Designing a nanobody against a nitrite reductase small subunit

How can a binder grip a surface that mixes exposed backbone, aromatic rings and charged side chains? Polar groups need new partners when they lose their water, while nonpolar groups need a close fit. This site on the small subunit of NAD(P)H-dependent nitrite reductase from Pseudomonadota poses both problems to a 117-residue nanobody.

Target sequence: MDEAWIKVCDVSKLKPDTVFAAETGDRMIAIFLVEDRYFATENVCPHAYALLSDGWLGGKEIECPLHGARFDIETGALIEGPAECGLKTYPVRVEGEDVQCLIPN

Starting nanobody: QLQLVESGGGLVQAGGSMRLSCAASGFSSDYTMGWHRQAPGKQRELVAKIYLDITEYDDSVKGRFTISRDNTKNTVYLQMNSLKVEDTAVYYCAAKEKEDGVTKHYWGQGTQVTVSS

Computed backbone of the complex, before any changes:
């Protein structure tokens, strides 16, 4: 299985307490900047087809807009709600002015 | 930077009514405004949200709570009727704005609502 570092946005795009809805290939990815750290998760809620980037970000927790499932953005762990599993997460790095994620092919 | 300040919380008897207000320092129709609450020992949950004139409510408050917005006063309200002890929580005003695929979030300090039986 191939993995590659893919640019998902410019560093300047993300400010504190923001989430960016990124698309790379056929994947939908949410990129977060919280407490001076970058995180990345899949952007589709595992419970129902809804974008996590359309939900509510508070601290390191993202709440799905449809049924309120809440996930830890660092670990992907399900905190509470009607989902059966957590979120897939992706390694994030900053390379110059680029925010990059390690994406499986 | 948008700042949000809640007011109107306090003690109320079950079956009573209360109105919460959230004053915003700068208001745009592009903001989605919401009320969240956190009861003792529970996680924070969305109660109601409004975008433009479109409102959505958690099932537990539907028919009892009404979110509204007064753009001339840069204020969002939560009218709470038929209050139950289970509605006891800290209520937070929140806003989010989306621009070019980026969503930025804002939270108020919260106001306590206590419903006594």

All structures and binding outcomes here come from computation, not measurement. Each mutant is made from the parent sequence, meaning the best design so far. Numbering is sequential along each chain, and residues belong to the binder unless marked as the target's.

At the start, the CDR3 loop pairs its backbone with the target strand spanning D17 to A21, while loop and framework side chains gather around target W56.

1. Q: What is the expected affinity change for T103W? A: A large decrease. T103 pairs with the backbone of target V19 and hydrogen-bonds to that of target S53. With tryptophan, no reliable complex emerges, suggesting that its large ring cannot fit where the small, polar threonine sits.

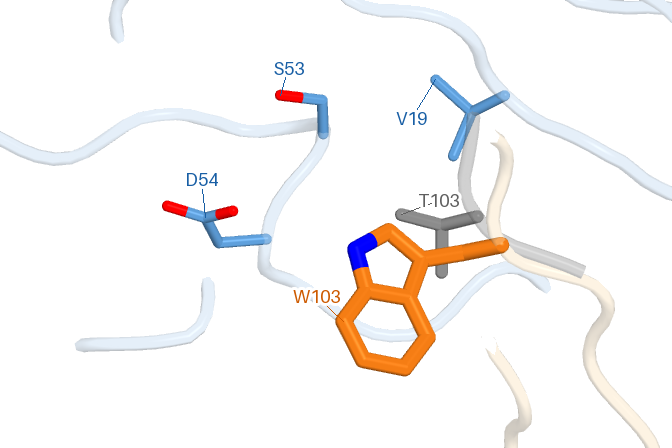
T103W beside target V19, S53 and D54, with the old side chain gray, the new one orange and target residues blue. Here and below, any dashes link polar atoms that lie close in one sampled model; the description keeps to bonds found in a majority of the models.

2. Q: Following A94S and K98Q, how does binding compare with the parent sequence? A: It is predicted to be comparable, and neither CDR3 change is kept. Serine rests against target W56 as alanine does. Glutamine gives up the salt bridge to target D54, while framework H36 gains a hydrogen bond to target E63. These effects may be small or may cancel.

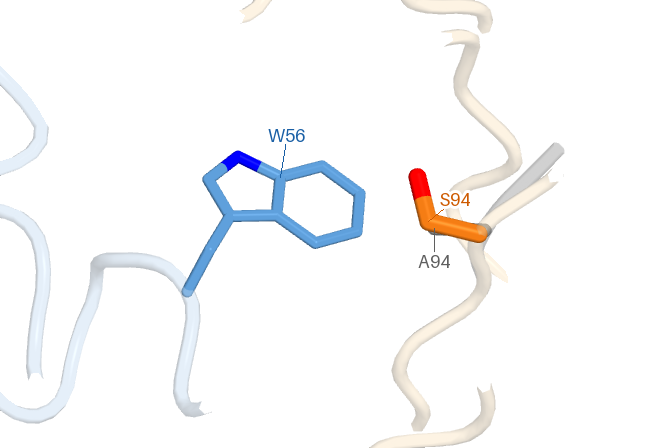
A94S beside target W56.

3. Q: Would V102Q with H105M count as affinity-maturing? A: No, the pair sharply erodes predicted affinity. V102 lies against target K13, T18 and F20. H105 touches target W56 and L57 and hydrogen-bonds to the target backbone at D17, G55 and L57. The mutant cannot be placed with confidence, and neither change can be blamed alone.

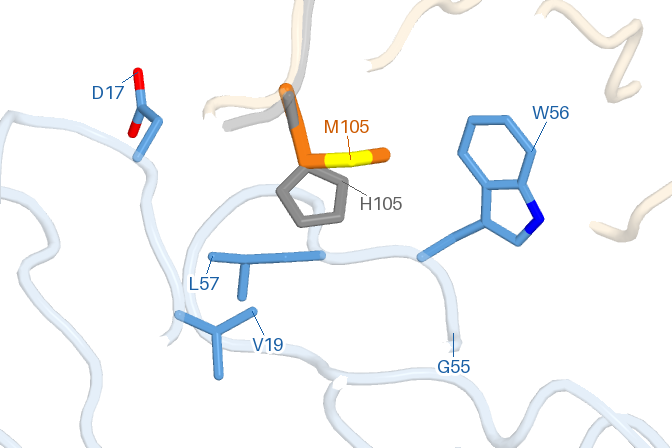
H105M laid onto the parent's pose, with target D17, G55, W56 and L57.

4. Q: Suppose someone swaps in V102Y. Is that an upgrade? A: No, a large predicted downgrade. Valine's packing against target K13, T18 and F20 gives way to an uncertain binding mode. Tyrosine is probably too bulky to lie there while the neighboring backbone stays paired.

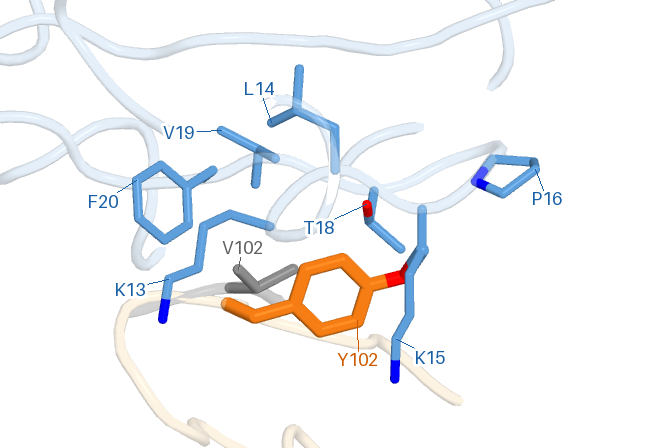
V102Y among target K13, P16, T18 and F20.

5. Q: Is H105A likely to gain or lose affinity? A: Likely to lose it. Alanine has no side-chain hydrogen bonds to offer and little surface to lay against target W56 and L57. The modelled complex becomes unreliable, perhaps because a methyl group leaves this spot underfilled.

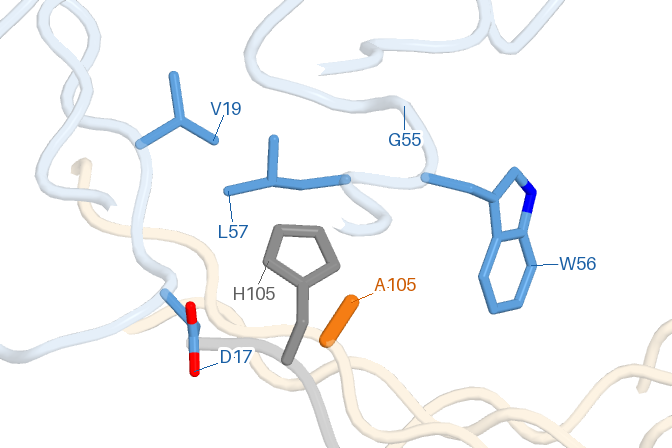
H105A near target G55, W56 and L57.

6. Q: What affinity change is expected from A95S? A: A large decrease. A95, at the base of CDR3, only grazes target W56, yet the serine mutant has no convincing bound arrangement. The contacts do not explain this, though a hydroxyl might disturb the loop's footing.

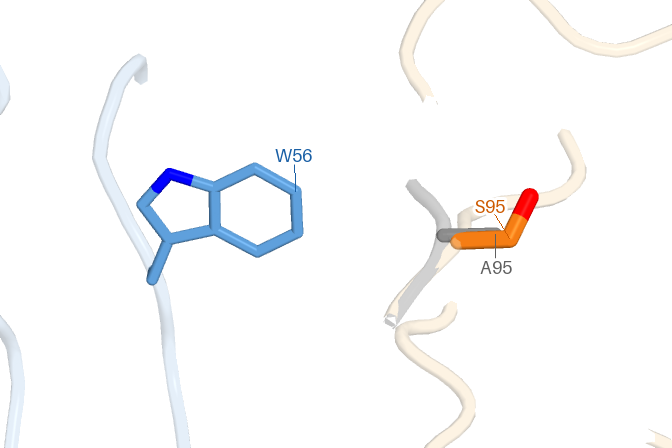
A95S laid onto the parent's pose, with target W56.

7. Q: After D100E and H105V, how does the binder compare with the parent sequence? A: It is predicted to bind far better, and both changes carry forward. D100 makes a backbone hydrogen bond to target K13, whereas the longer glutamate forms a salt bridge with it. V105 drops histidine's hydrogen bonds but still packs against target W56 and L57, a patch that plausibly suits a compact nonpolar group. Elsewhere, K49 gains contact with target W56, and K96 loses its bond to target G55. The credit cannot be divided between the changes.

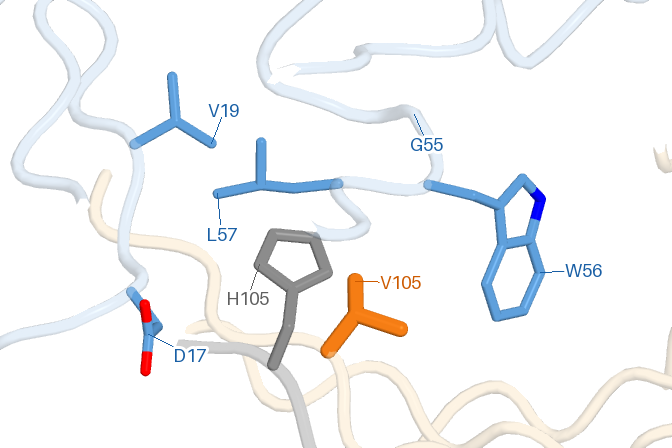
H105V near target V19, G55, W56 and L57.

8. Q: Would K49V be an affinity-maturing change? A: No, computed affinity stays flat, and lysine remains. This CDR2 position keeps touching target W56 but loses its hydrogen bond to the backbone of target P65, while H36 gains one to target E63. The lysine's bond appears dispensable or replaceable.

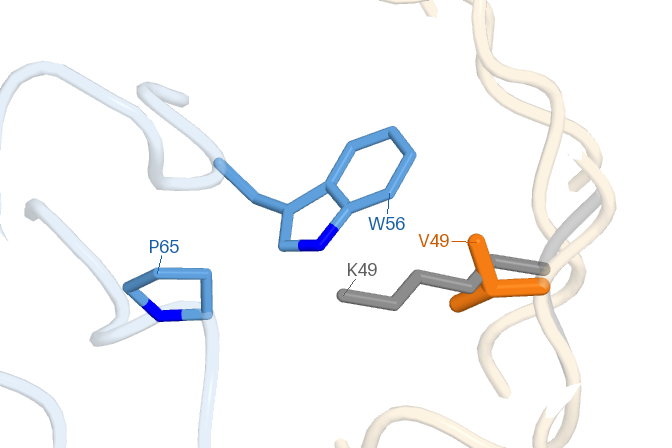
K49V beside target W56 and P65.

9. Q: Suppose G101I goes in. Is that an upgrade for binding? A: No, a steep downgrade in the prediction. Isoleucine preserves the backbone pairing with target A21 and adds contact with target F20, but target K13 loses both the E100 salt bridge and the V102 packing. The added bulk probably shifts the tip of CDR3.

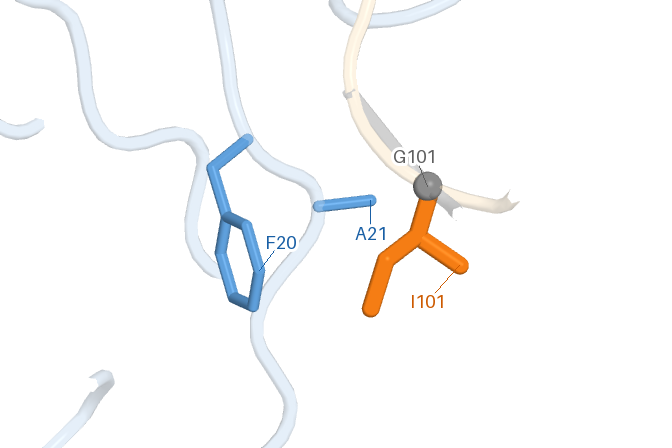
G101I beside target F20 and A21.

10. Q: Is the I54D mutant likely to gain or lose affinity? A: Likely to gain, and it becomes the parent sequence. Neither residue at this CDR2 position makes a lasting contact with the target, so contacts offer no explanation. Trading a hydrophobic group for a charge might act through loop shape or longer-range electrostatics.

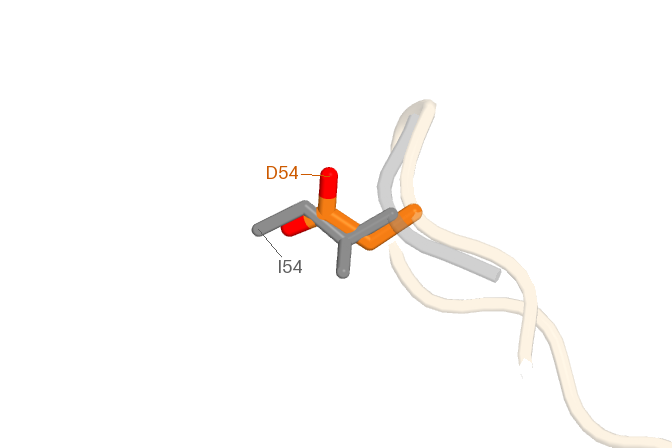
I54D, with no target residue close enough to draw.

11. Q: What is the expected affinity change for V102T? A: None to speak of, so valine stays. Threonine keeps the contact with target T18 and trades packing against target K13 and F20 for a hydrogen bond to the K13 backbone. Set beside the tyrosine result, this suggests that a small, branched shape matters more than strict hydrophobicity.

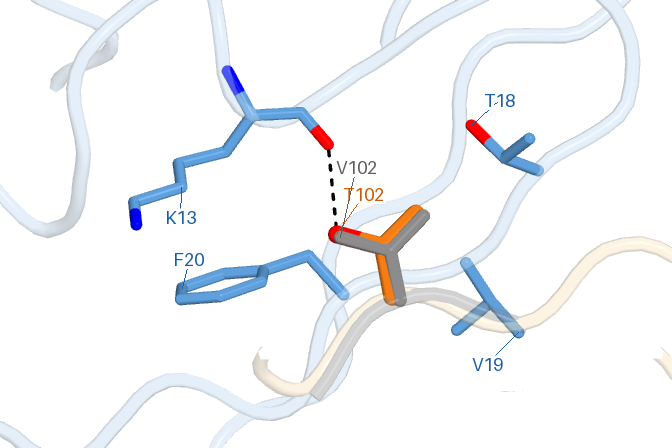
V102T among target K13, T18, V19 and F20.

12. Q: Following T103L, how does binding compare with the parent sequence? A: It is modelled as far worse. Threonine's bonds to target V19 and S53 give way to a complex that cannot be trusted. Like tryptophan, leucine adds bulk and removes the hydroxyl, and either could be responsible.

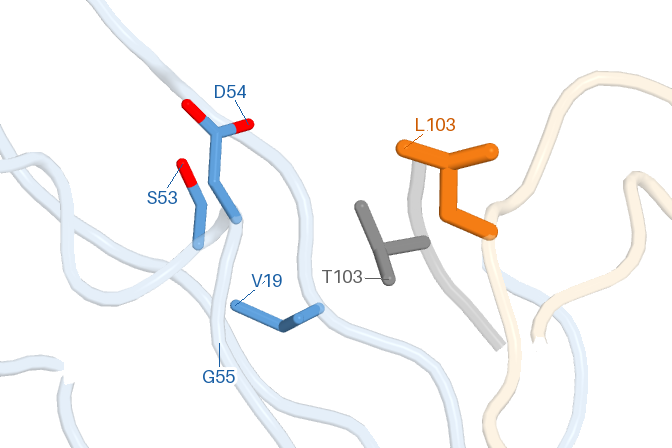
T103L laid onto the parent's pose, with target V19, S53, D54 and G55.

13. Q: Would K96Q mature affinity? A: No, predicted affinity is level, and the change is not kept. Glutamine retains the hydrogen bond to the backbone of target D54 and the contact with target W56, exchanging packing against D54 for a bond to target G55. A positive charge seems unnecessary at this CDR3 position.

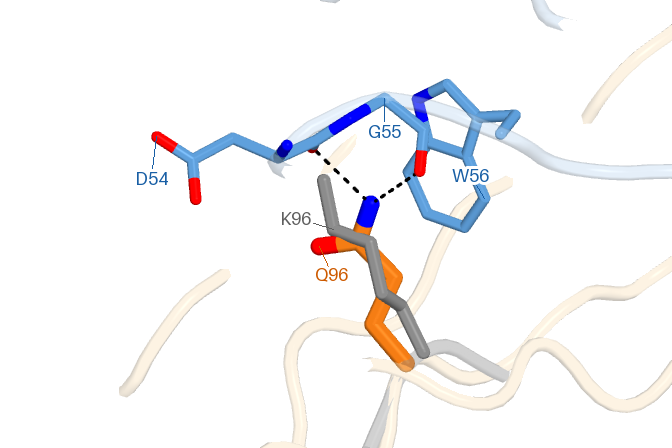
K96Q beside target D54, G55 and W56.

14. Q: Suppose someone tries G101V. Is that an upgrade? A: No, a predicted downgrade. Valine keeps the backbone pairing and leans on target F20 and A21, but V102 loses touch with target K13. Framework R44 also moves away from the like charge of target R70, without rescuing the result. As with isoleucine, a side chain here seems to displace the loop.

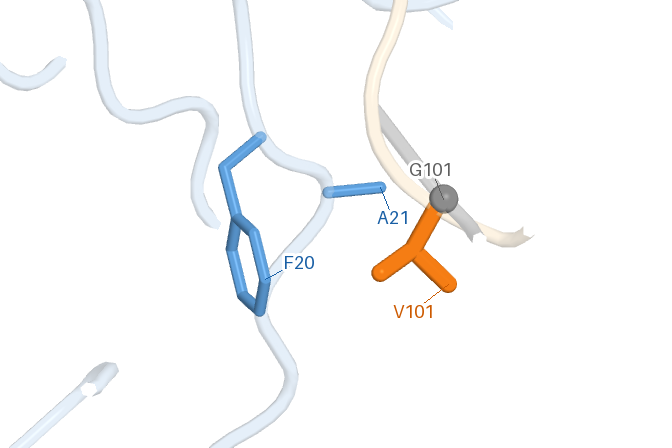
G101V beside target F20 and A21.

15. Q: Is L52D likely to gain or lose affinity? A: Likely to gain, and the change joins the parent sequence. Neither leucine nor aspartate touches the target consistently. As at nearby position 54 in CDR2, the benefit is presumably indirect.

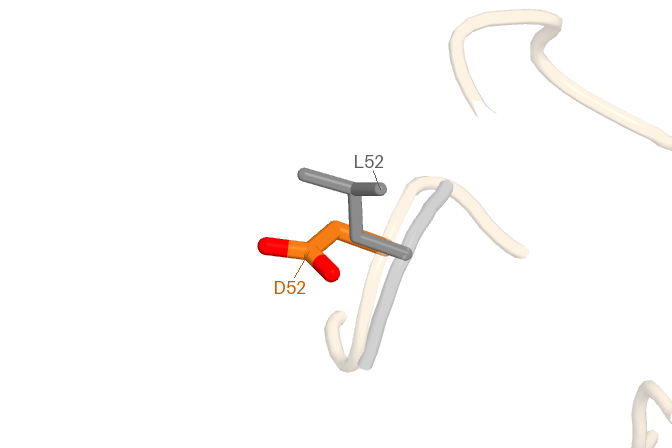
L52D, with no target residue near enough to show.

16. Q: What affinity change is expected from A94L with V105L? A: A large decrease. A94 sits against target W56, and V105 against target W56 and L57. With both leucines, no dependable placement is found. Crowding around the tryptophan is plausible, but neither change is tested alone.

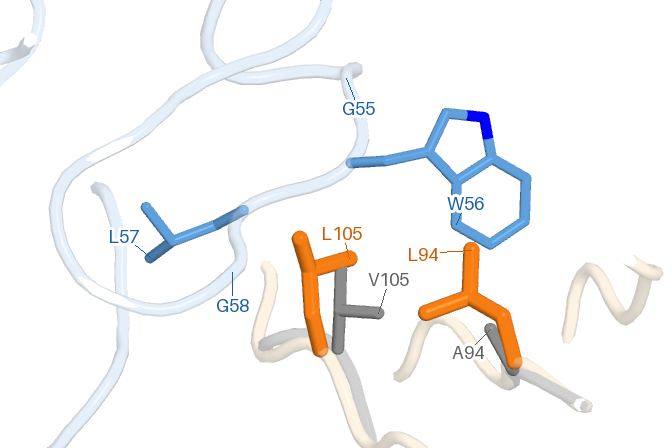
A94L and V105L laid onto the parent's pose, with target G55, W56, L57 and G58.

The best design is mutant 15, which carries L52D, I54D, D100E and H105V. Its interface is modelled with confidence, and it is predicted to bind far better than the start.

Final sequence: QLQLVESGGGLVQAGGSMRLSCAASGFSSDYTMGWHRQAPGKQRELVAKIYDDDTEYDDSVKGRFTISRDNTKNTVYLQMNSLKVEDTAVYYCAAKEKEEGVTKVYWGQGTQVTVSS

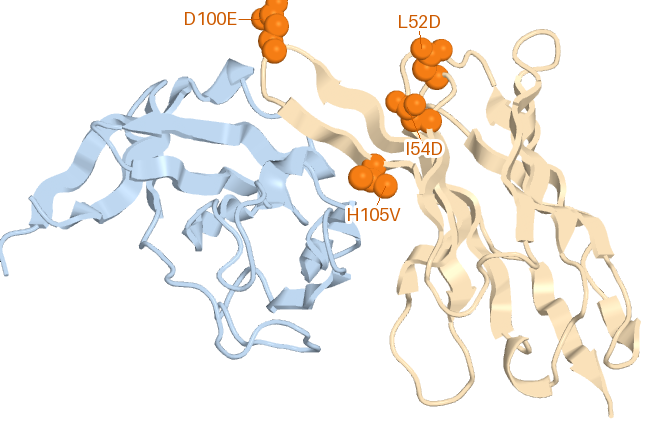
The whole final complex, with the target pale blue, the binder pale orange and side chains that differ from the start as orange spheres.

What does this target want from a binder? The predictions favor a CDR3 that pairs its backbone with target V19 and A21 using small residues: glycine at 101, valine or threonine at 102, and threonine at 103. They also favor the combination of glutamate at 100, reaching target K13, and valine at 105, against target W56 and L57.

Target W56 is surrounded by T32, H36, L46, K49, A94, K96, V105 and W107. Within this group, the predictions tolerate valine at 49 and glutamine at 96. Away from the contacts, they prefer aspartate to the original hydrophobic residues at 52 and 54.

They disfavor branched side chains at 101, tyrosine at 102, bulky replacements at 103, alanine at 105 and serine at 95, along with the pairs V102Q with H105M and A94L with V105L.